The target is the Fam-a protein of Plasmodium chabaudi.

Target sequence: MQSITFAFGSISNINSSNKKVKQQLSINTKESKQAKDVMAEALVFAYKYVQNTNDYKLYLKDDEGATLYFKRVNNTDIAKLELIIPNPDSYDGIINMLWNPNGEKNFDSSFIKGSFSRIYNKNLVIVQRRYKNSLGSGQIYYHALANKVEASKDKTIIVLTSSDMNDHDGATFKKYAYPIVEYVNPIVEYVNSFTPHIDSEDDIRNRHISKMYVNLVAFFIKKEVDSVKVTYISSIDYNASSYVSQYAVKNTTIKKILNIIKLRDIFKKE

Starting minibinder sequence: DDDDEDDEIVRELISLVLLVAFDDEEVQKELRDIILEHFGNDFDKIMEFLRAILSLPPEEQERVERMVKELAARRKR

Computed backbone of the complex, before any changes:
């Protein structure tokens, strides 16, 4: 008899906490499976563009371990940065800074803020990030699936891709997440049907802020004996006005990559 | 040589695709073993096989996962 009163109190607190956990888990079950399928394909494409050296043209190489290439696929530029950070103990710090939705505040002067709009698990989320718009006025933002793939204790891959997410921006035209695929593929159509509903802030709902799309972004982060090697690839659609030149769009990508190179200074040994 | 390095990259990618796509570690391991036994390092055939599984309705994927575990149990006998 004595434990019945304690059990009701404990059950009430447990039920309230379990209800929030169960609601988050139930929201994620079907949607999480679709997100995993999207991210598995995005990972395959990321490996393709990191491993395939054909048609990459050298753009920049410095004396301190940064090398930048560009490749053109289906009228879209793919950027690849190879960056050596001579501090192997920085491995976890680099991963945490790149994964944190606000970590770019430490190296990207255009960055405003970020948040996880949905969490499927600790390694799979929808992230929103906002930036000053260098190709227009005001702010620009994206929503993207982000997956942190822990390949081993010494290798981590962070992959991002926007799919056609319903963030209530008022647009009626869908964007495909993978414009860089060389062939139309039924799996790509399935992947691009991932359209989660995201409760958006008022400025997105009222179209006060420009939307961009991450076709593919990946960070390959490998701890080595004397360094951490970061290989970054990106294809980003800034959704710029037709009056904005391709040169201006490419320069925006270059500026973002120059900011990523700053990780070398942030994480260098003292 | 280059052929050995390409084979290791393929095996790594397959393991990572399984890690991303499936929650159950036993399914990941047993599918990896089945794939390597039947397809070797033929990445195109392996991805065709995996995409066929991933395109199934959820209830059919669960059936495939149960079959994978059953096949693994028989192979250990």
């Amino acid at each position: 008899m004595q434990s019945i009163t304690f059990a009701f109190g404990s059950i009430s607190n447990i039920n309230s906490s379990n209800k929030k956990v169960k609601q988050q888990l139930s929201i994620n079950t079907k949607e999480s499976k679709q997100a995993k399928d999207v991210m598995a394909e995005a990972l395959v494409f990321a490996y393709k563009y990191v491993q395939n050296t054909n048609d990459y043209k050298l753009y920049l190489k410095d004396d301190e371990g940064a090398t930048l290439y560009f490749k053109r696929v289906n009228n879209t530029d793919i950027a690849k940065l190879e960056l050596i950070i001579p501090n192997p103990d920085s491995y976890d710090g680099i991963i945490n800074m790149l994964w944190n939705p606000n970590g770019e505040k430490n190296f990207d002067s255009s960055f405003i803020k970020g948040s996880f709009s949905r969490i499927y698990n600790k390694n799979l989320v929808i992230v929103q990030r906002r930036y000053k718009n260098s190709l227009g006025s005001g702010q620009i933002y994206y929503h993207a699936l982000a997956n942190k793939v822990e390949a081993s204790k010494d290798k981590t891959i962070i992959v991002l891709t926007s799919s056609d997410m319903n963030d209530h921006d008022g647009a009626t035209f869908k964007k495909y997440a993978y414009p860089i695929v060389e062939y139309v593929n039924p799996i790509v159509e399935y992947v691009n049907s991932f359209t989660p509903h995201i409760d958006s802030e008022d400025d997105i709902r009222n179209r006060h802020i420009s939307k961009m799309y991450v076709n593919l972004v990946a960070f390959f982060i490998k701890k080595e004996v004397d360094s951490v090697k970061v290989t970054y690839i990106s294809s980003i659609d800034y959704n710029a006005s037709s009056y904005v030149s391709q040169y201006a769009v490419k320069n925006t990508t270059i500026k973002k990559i120059l900011n990523i190179i700053k990780l070398r200074d942030i994480f260098k040994k003292e | 040589d280059d052929d050995d390095e390409d084979d290791e990259i393929v095996r790594e990618l397959i393991s990572l695709v399984l890690l991303v796509a499936f929650d159950d570690e036993e399914v990941q391991k047993e599918l990896r073993d089945i794939i390597l036994e039947h397809f070797g390092n033929d990445f195109d055939k392996i991805m065709e096989f995996l995409r066929a599984i991933l395109s199934l309705p959820p209830e059919e994927q669960e059936r495939v996962e149960r079959m994978v575990k059953e096949l693994a149990a028989r192979r250990k006998r």

All structures and binding changes described here came from a computational model that judged predicted interfaces, and none was measured.

## Variant 1: Q61M

With Q61M installed, the binder was predicted to be an inferior one. Q61, in the binder's fourth helix, had hydrogen-bonded to target K33. Methionine could only lie against that lysine, and binder L13 also lost contact with target L43. A polar partner probably suited K33 better at this position. The starting design remained the running best.

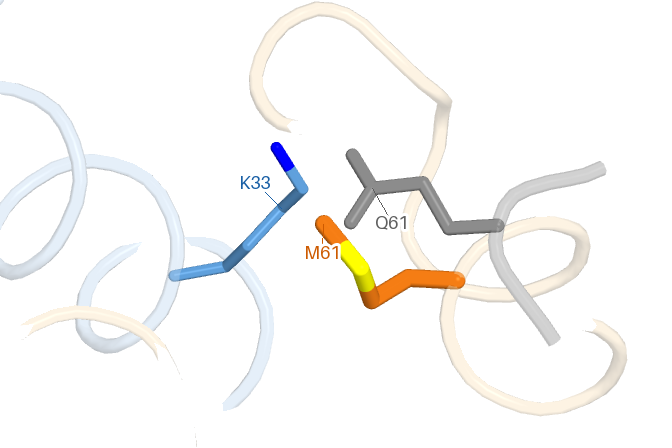
Q61M beside target K33, with the old side chain in gray, the new one in orange and target residues in blue. The close-ups each come from a single predicted structure, whose polar contacts are dashed; the text follows the consensus of the predictions, so the two can differ.

## Variant 2: S55R

The predicted effect of S55R on binding was favorable. S55, in the third helix, had made no lasting contact with the target, and the longer arginine just grazed target P186 and I187. So faint a contact did little to explain the gain. The variant became the running best.

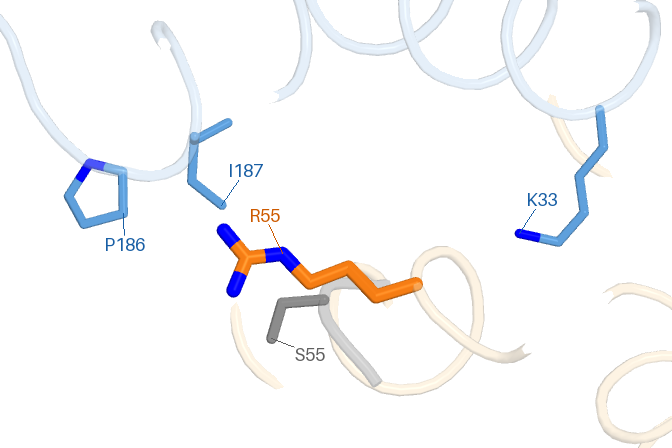
S55R with target K33, P186 and I187.

## Variant 3: L19N/A21D/R75M

In short, the forecast for L19N/A21D/R75M was much worse. L19, in the first helix, had rested on target V149, a contact the polar asparagine gave up. Binder position 21 only brushed target K36 before and after, and position 75, in the fourth helix, stayed clear of the target.

The binder shifted. Its L16 picked up target L43 and V149, and its E12 settled against target K155, but its V20 left target M39 and V149, and its D23 lost a salt bridge to target K36. Weakened hydrophobic packing was a plausible cause, though no single swap could be blamed. None was kept.

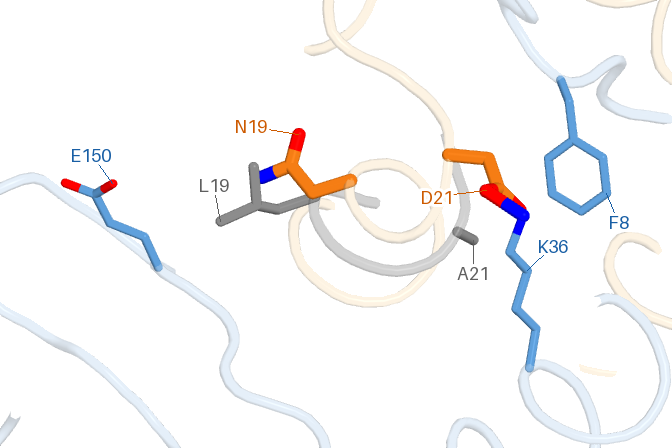
A21D and L19N near target F8, K36 and E150, with the old binder laid onto the new pose.

## Variant 4: V17P/D23N/R55L

Carrying V17P/D23N/R55L, the binder was expected to be far inferior. The model found no reliable way to dock it, so there were no new contacts to read. Binder V17 had lightly touched target A40, L43 and V44, and proline there may have distorted the first helix. D23N removed the loop charge that paired with target K36, while R55L replaced the arginine near target P186 and I187. These effects could not be separated, and the running best stayed as it was.

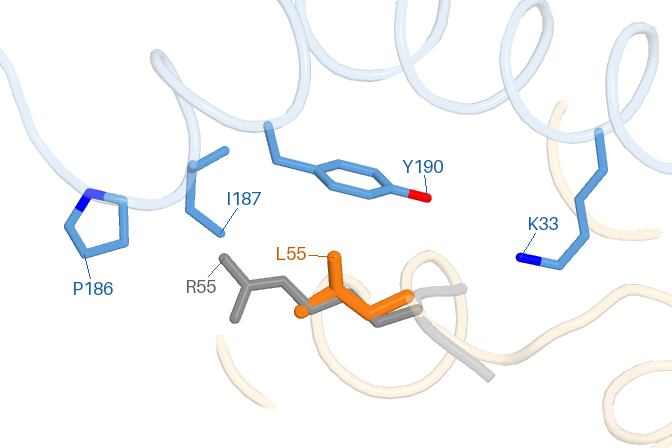
R55L near target K33, P186, I187 and Y190, with the variant laid onto the earlier design's pose.

## Variant 5: L13F

For binding to this target, L13F was computed to be favorable. L13, in the first helix, had sat against target L43, V44 and Y47. Phenylalanine kept V44 and Y47, and the binder repositioned so that its V17 took over L43, its L16 reached target V149 and its E12 leaned on target K155.

In exchange, binder F43 left target V44, binder R51 left target I187 and binder P58 left target K33. The broad ring probably fitted the valine and tyrosine surface better and helped seat the helix. L13F joined S55R in the running best.

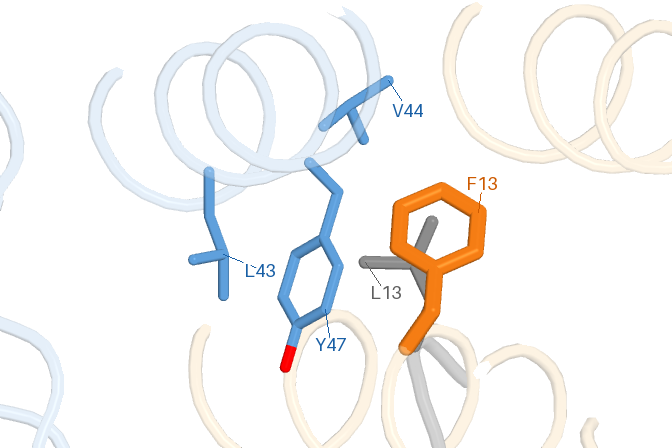
L13F against target L43, V44 and Y47.

## Variant 6: F13V/F43Y/R55N

Summed up briefly, the prediction for F13V/F43Y/R55N was far worse. The small valine at binder position 13 still met target Y47 but no longer V44. In the third helix, F43 had lain against target Y47 and K48, whereas tyrosine only skimmed them and V44. Binder M47 also lost target F45.

Binder R55, which by now formed a salt bridge with target E41, gave way to an asparagine that hydrogen-bonded to E41 and the V191 backbone and nestled against Y190 and V191. These gains apparently could not offset the thinner packing, although the swaps were not tested separately. All were discarded.

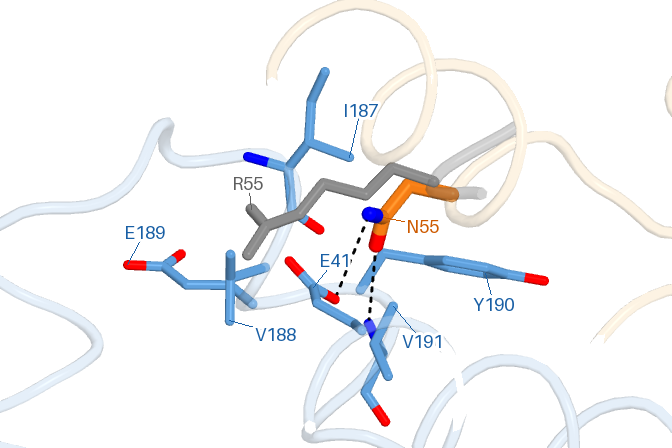
R55N with target E41, I187, V188, E189, Y190 and V191.

## Variant 7: M47A

With M47A in place, the model predicted a roughly equivalent binder. M47, in the third helix, had stretched across target V44, F45 and K48, while alanine retained only a glancing contact with V44. The methionine therefore seemed to contribute less than its reach suggested. The running best kept M47.

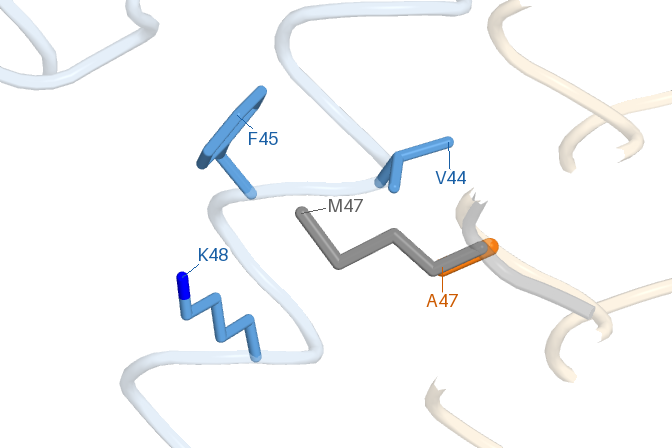
M47A beside target V44, F45 and K48.

## Variant 8: V17A

V17A had an unfavorable effect on modelled binding. Binder V17 had fitted against target L43 and V44, but alanine scarcely reached A40 and L43. Unlike the trimming at binder position 47, this one carried a cost, probably because it left a gap over the target's hydrophobic patch. V17 was retained.

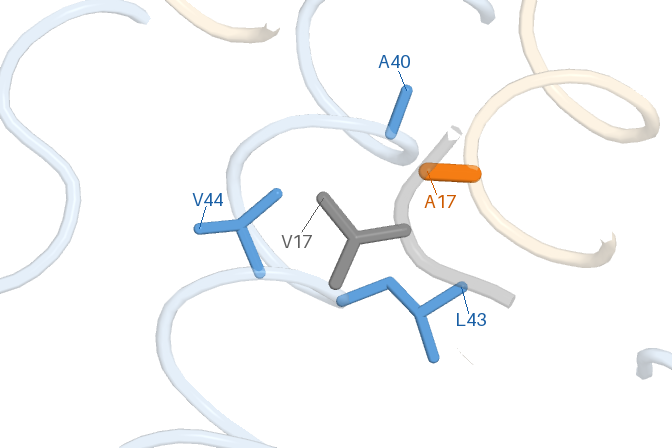
V17A facing target A40, L43 and V44.

## Variant 9: F13Y/V17S/R51H

The computed verdict on F13Y/V17S/R51H was much worse, and no dependable docked structure emerged. The first two swaps put hydroxyl groups where the binder had covered target L43, V44 and Y47. The third removed R51, a third-helix arginine that had lain along target E41, V44 and F45 and formed salt bridges with E41 and E189. Burying polar groups may have been costly, but the individual effects were unknown. The running best did not change.

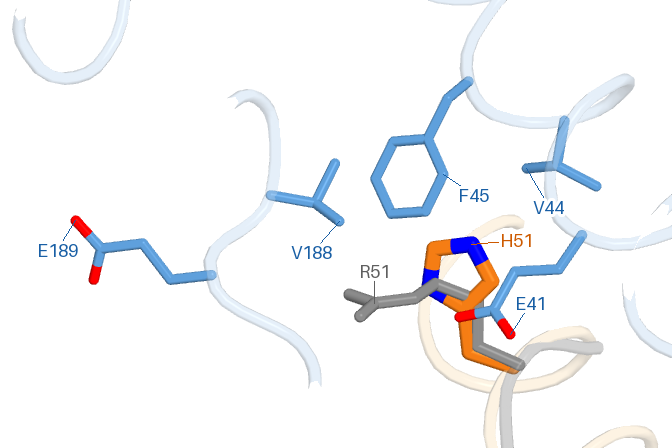
R51H with target E41, V44, F45, V188 and E189.

## Variant 10: F13M

Once F13M was installed, the binder was predicted to be markedly inferior. Methionine touched target V44 and Y47, as phenylalanine had, yet the binder moved. Its V17 came away from target L43 and V44, and its F43 traded target Y47 for V44.

Together with the leucine result, this suggested that hydrophobicity alone was not enough at binder position 13, and that the rigid ring helped hold neighboring residues in place. F13 stayed.

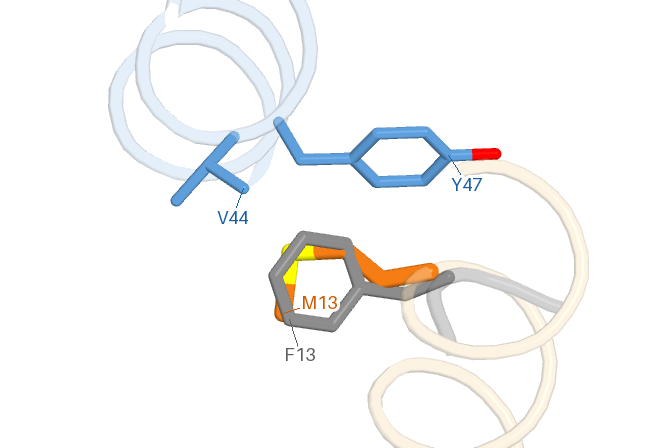
F13M against target V44 and Y47.

## Variant 11: D23Y

Against this target, D23Y was predicted to be strongly unfavorable. D23, in the loop after the binder's first helix, had formed a salt bridge with target K36. Tyrosine leaned on that lysine but could not balance its charge.

The binder shifted, losing the packing of its L16 on target V149 and its M47 on target F45, along with the salt bridge from its R51 to target E189. The aspartate may thus have anchored the whole arrangement, and it was kept.

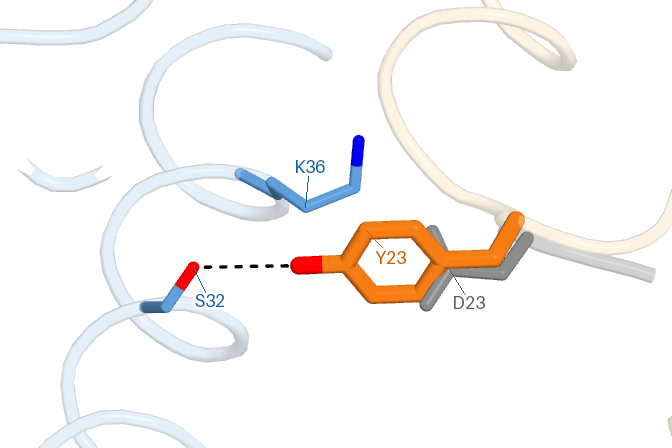
D23Y near target S32 and K36.

## Variant 12: D4E

In a word, the prediction for D4E was neutral. Position 4, at the start of the binder's first helix, had no persistent target contact with either side chain. Lengthening an acid away from the interface gave little reason for change, and the running best kept D4.

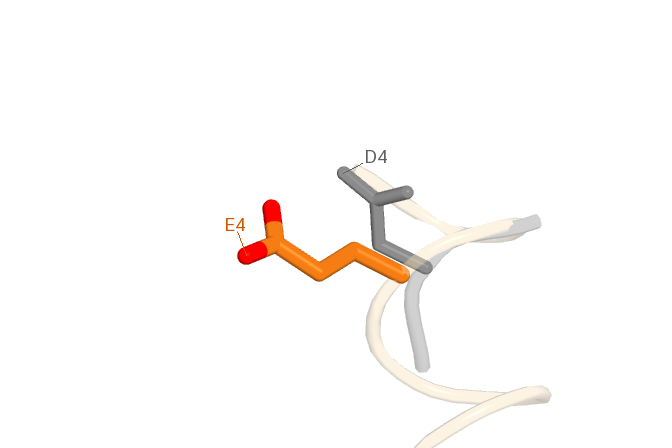
D4E, with no target residue close enough to be drawn.

## Variant 13: R55E

With R55E, the binder was expected to be about equivalent. Binder R55 lost its salt bridge to target E41, and the glutamate put a like charge close to E41 while packing against it and target Y190. The new packing may have compensated, or the salt bridge may have been worth little. Either way, the earlier gain from S55R did not appear to depend on positive charge. R55 remained.

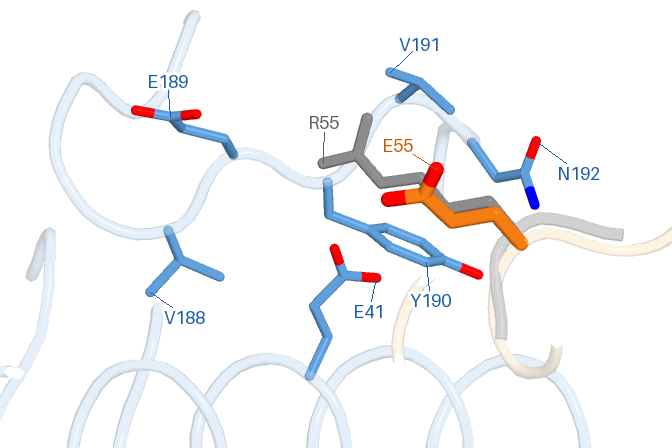
R55E among target E41, V188, E189, Y190, V191 and N192.

## Variant 14: L16D/R51V/P58I

The modelled effect of L16D/R51V/P58I was favorable. L16, in the first helix, had rested on target V149 and A151. Aspartate instead formed a salt bridge with target K155, hydrogen-bonded to Y47 and packed against Y47 and I157. Nearby, binder E12 gave up its hydrogen bond to Y47 and its packing on K155.

Valine at binder position 51 kept contact with target E41 and V44 but lost F45 and the arginine's salt bridges. In the fourth helix, isoleucine reached target K33 where P58 had not. Binder L54 gained a backbone hydrogen bond to target N192, while binder M47 left target F45.

An acid with polar partners and a snugger fit elsewhere could both have helped, so no one swap earned the credit. All three entered the running best.

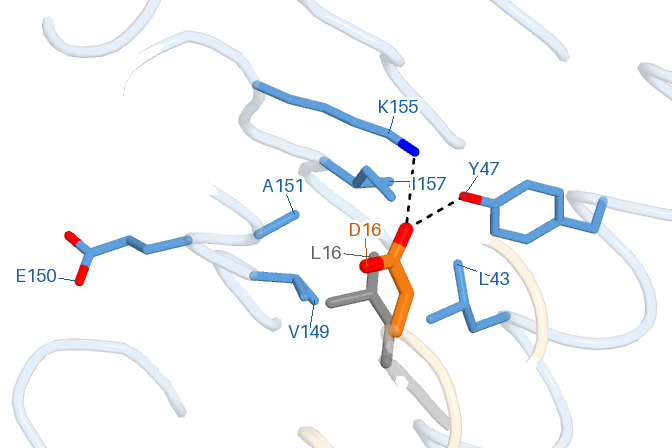
L16D with target L43, Y47, V149, E150, A151, K155 and I157.

## Variant 15: F43L

Put simply, F43L was computed to be neutral. Binder F43 had lain against target Y47 and K48, and leucine held no stable target contact. Meanwhile binder M47 reached target Y47 and binder R55 reached target V188, which perhaps made up the difference. This ring seemed far more dispensable than that of F13, though the running best retained it.

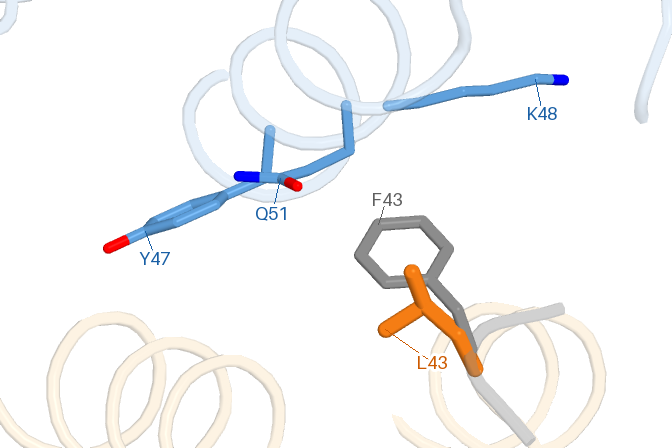
F43L near target Y47, K48 and Q51.

## Variant 16: V17E/D23G/L56F

Bearing V17E/D23G/L56F, the binder was predicted to be greatly inferior, and it could not be placed on the target with confidence. V17E put a charge where valine had covered target L43 and V44, and D23G removed the partner of target K36. L56F enlarged a loop residue that had only grazed target N192. Earlier single swaps made positions 17 and 23 the likelier causes, without proving it. The variant was dropped.

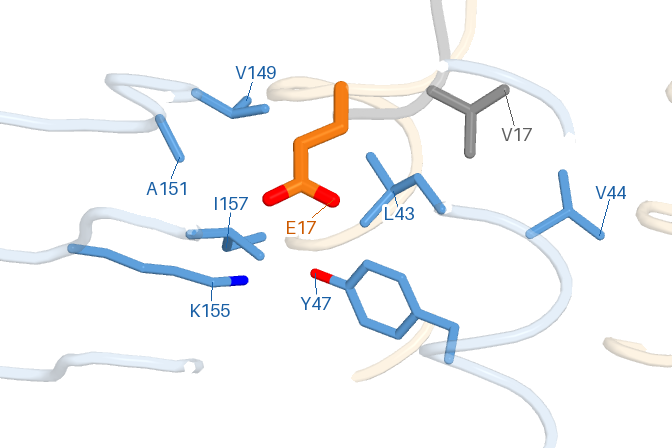
V17E near target L43, V44, Y47, V149, A151, K155 and I157, with the variant laid onto the earlier design's pose.

## What the predictions favor

The best design overall was variant 14, carrying L13F/L16D/R51V/S55R/P58I. Its interface was modelled with confidence, and it was predicted to bind far better than the starting design.

Final sequence: DDDDEDDEIVREFISDVLLVAFDDEEVQKELRDIILEHFGNDFDKIMEFLVAILRLPIEEQERVERMVKELAARRKR

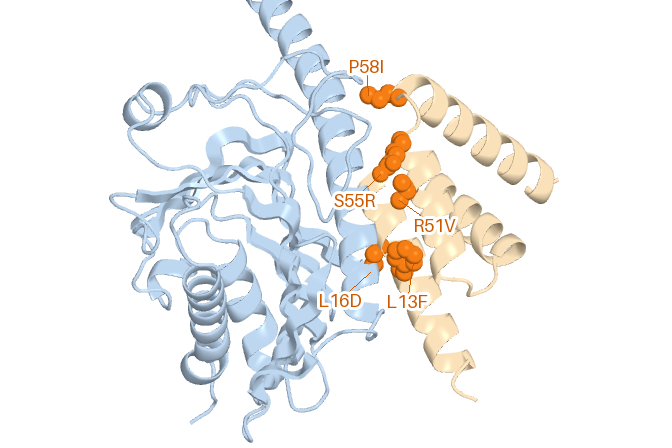
The final complex, with the target in pale blue, the binder in pale orange and the side chains that differ from the start as orange spheres.

The predictions favored a hydrophobic face on the binder's first helix: phenylalanine at 13 against target V44 and Y47, and valine at 17 over target L43 and V44. Binder V20 extended that face onto target M39, A40 and V149, though it was never swapped.

Around this core, they favored polar partners for the target's lysines, with binder D23 at K36 and binder Q61 at K33. Binder E12 and D16 paired with target K155, but D16, like V51 and I58, was supported only as part of a group. Binder positions 4, 43, 47 and 55 tolerated certain single swaps, although arginine did better than serine at 55.

The changes to avoid were a flexible chain in place of the ring at 13, a smaller side chain at 17, and loss of the acid at 23 or the hydrogen bond at 61. Proline or polar residues at 17 also looked risky, though they were tried only in combination.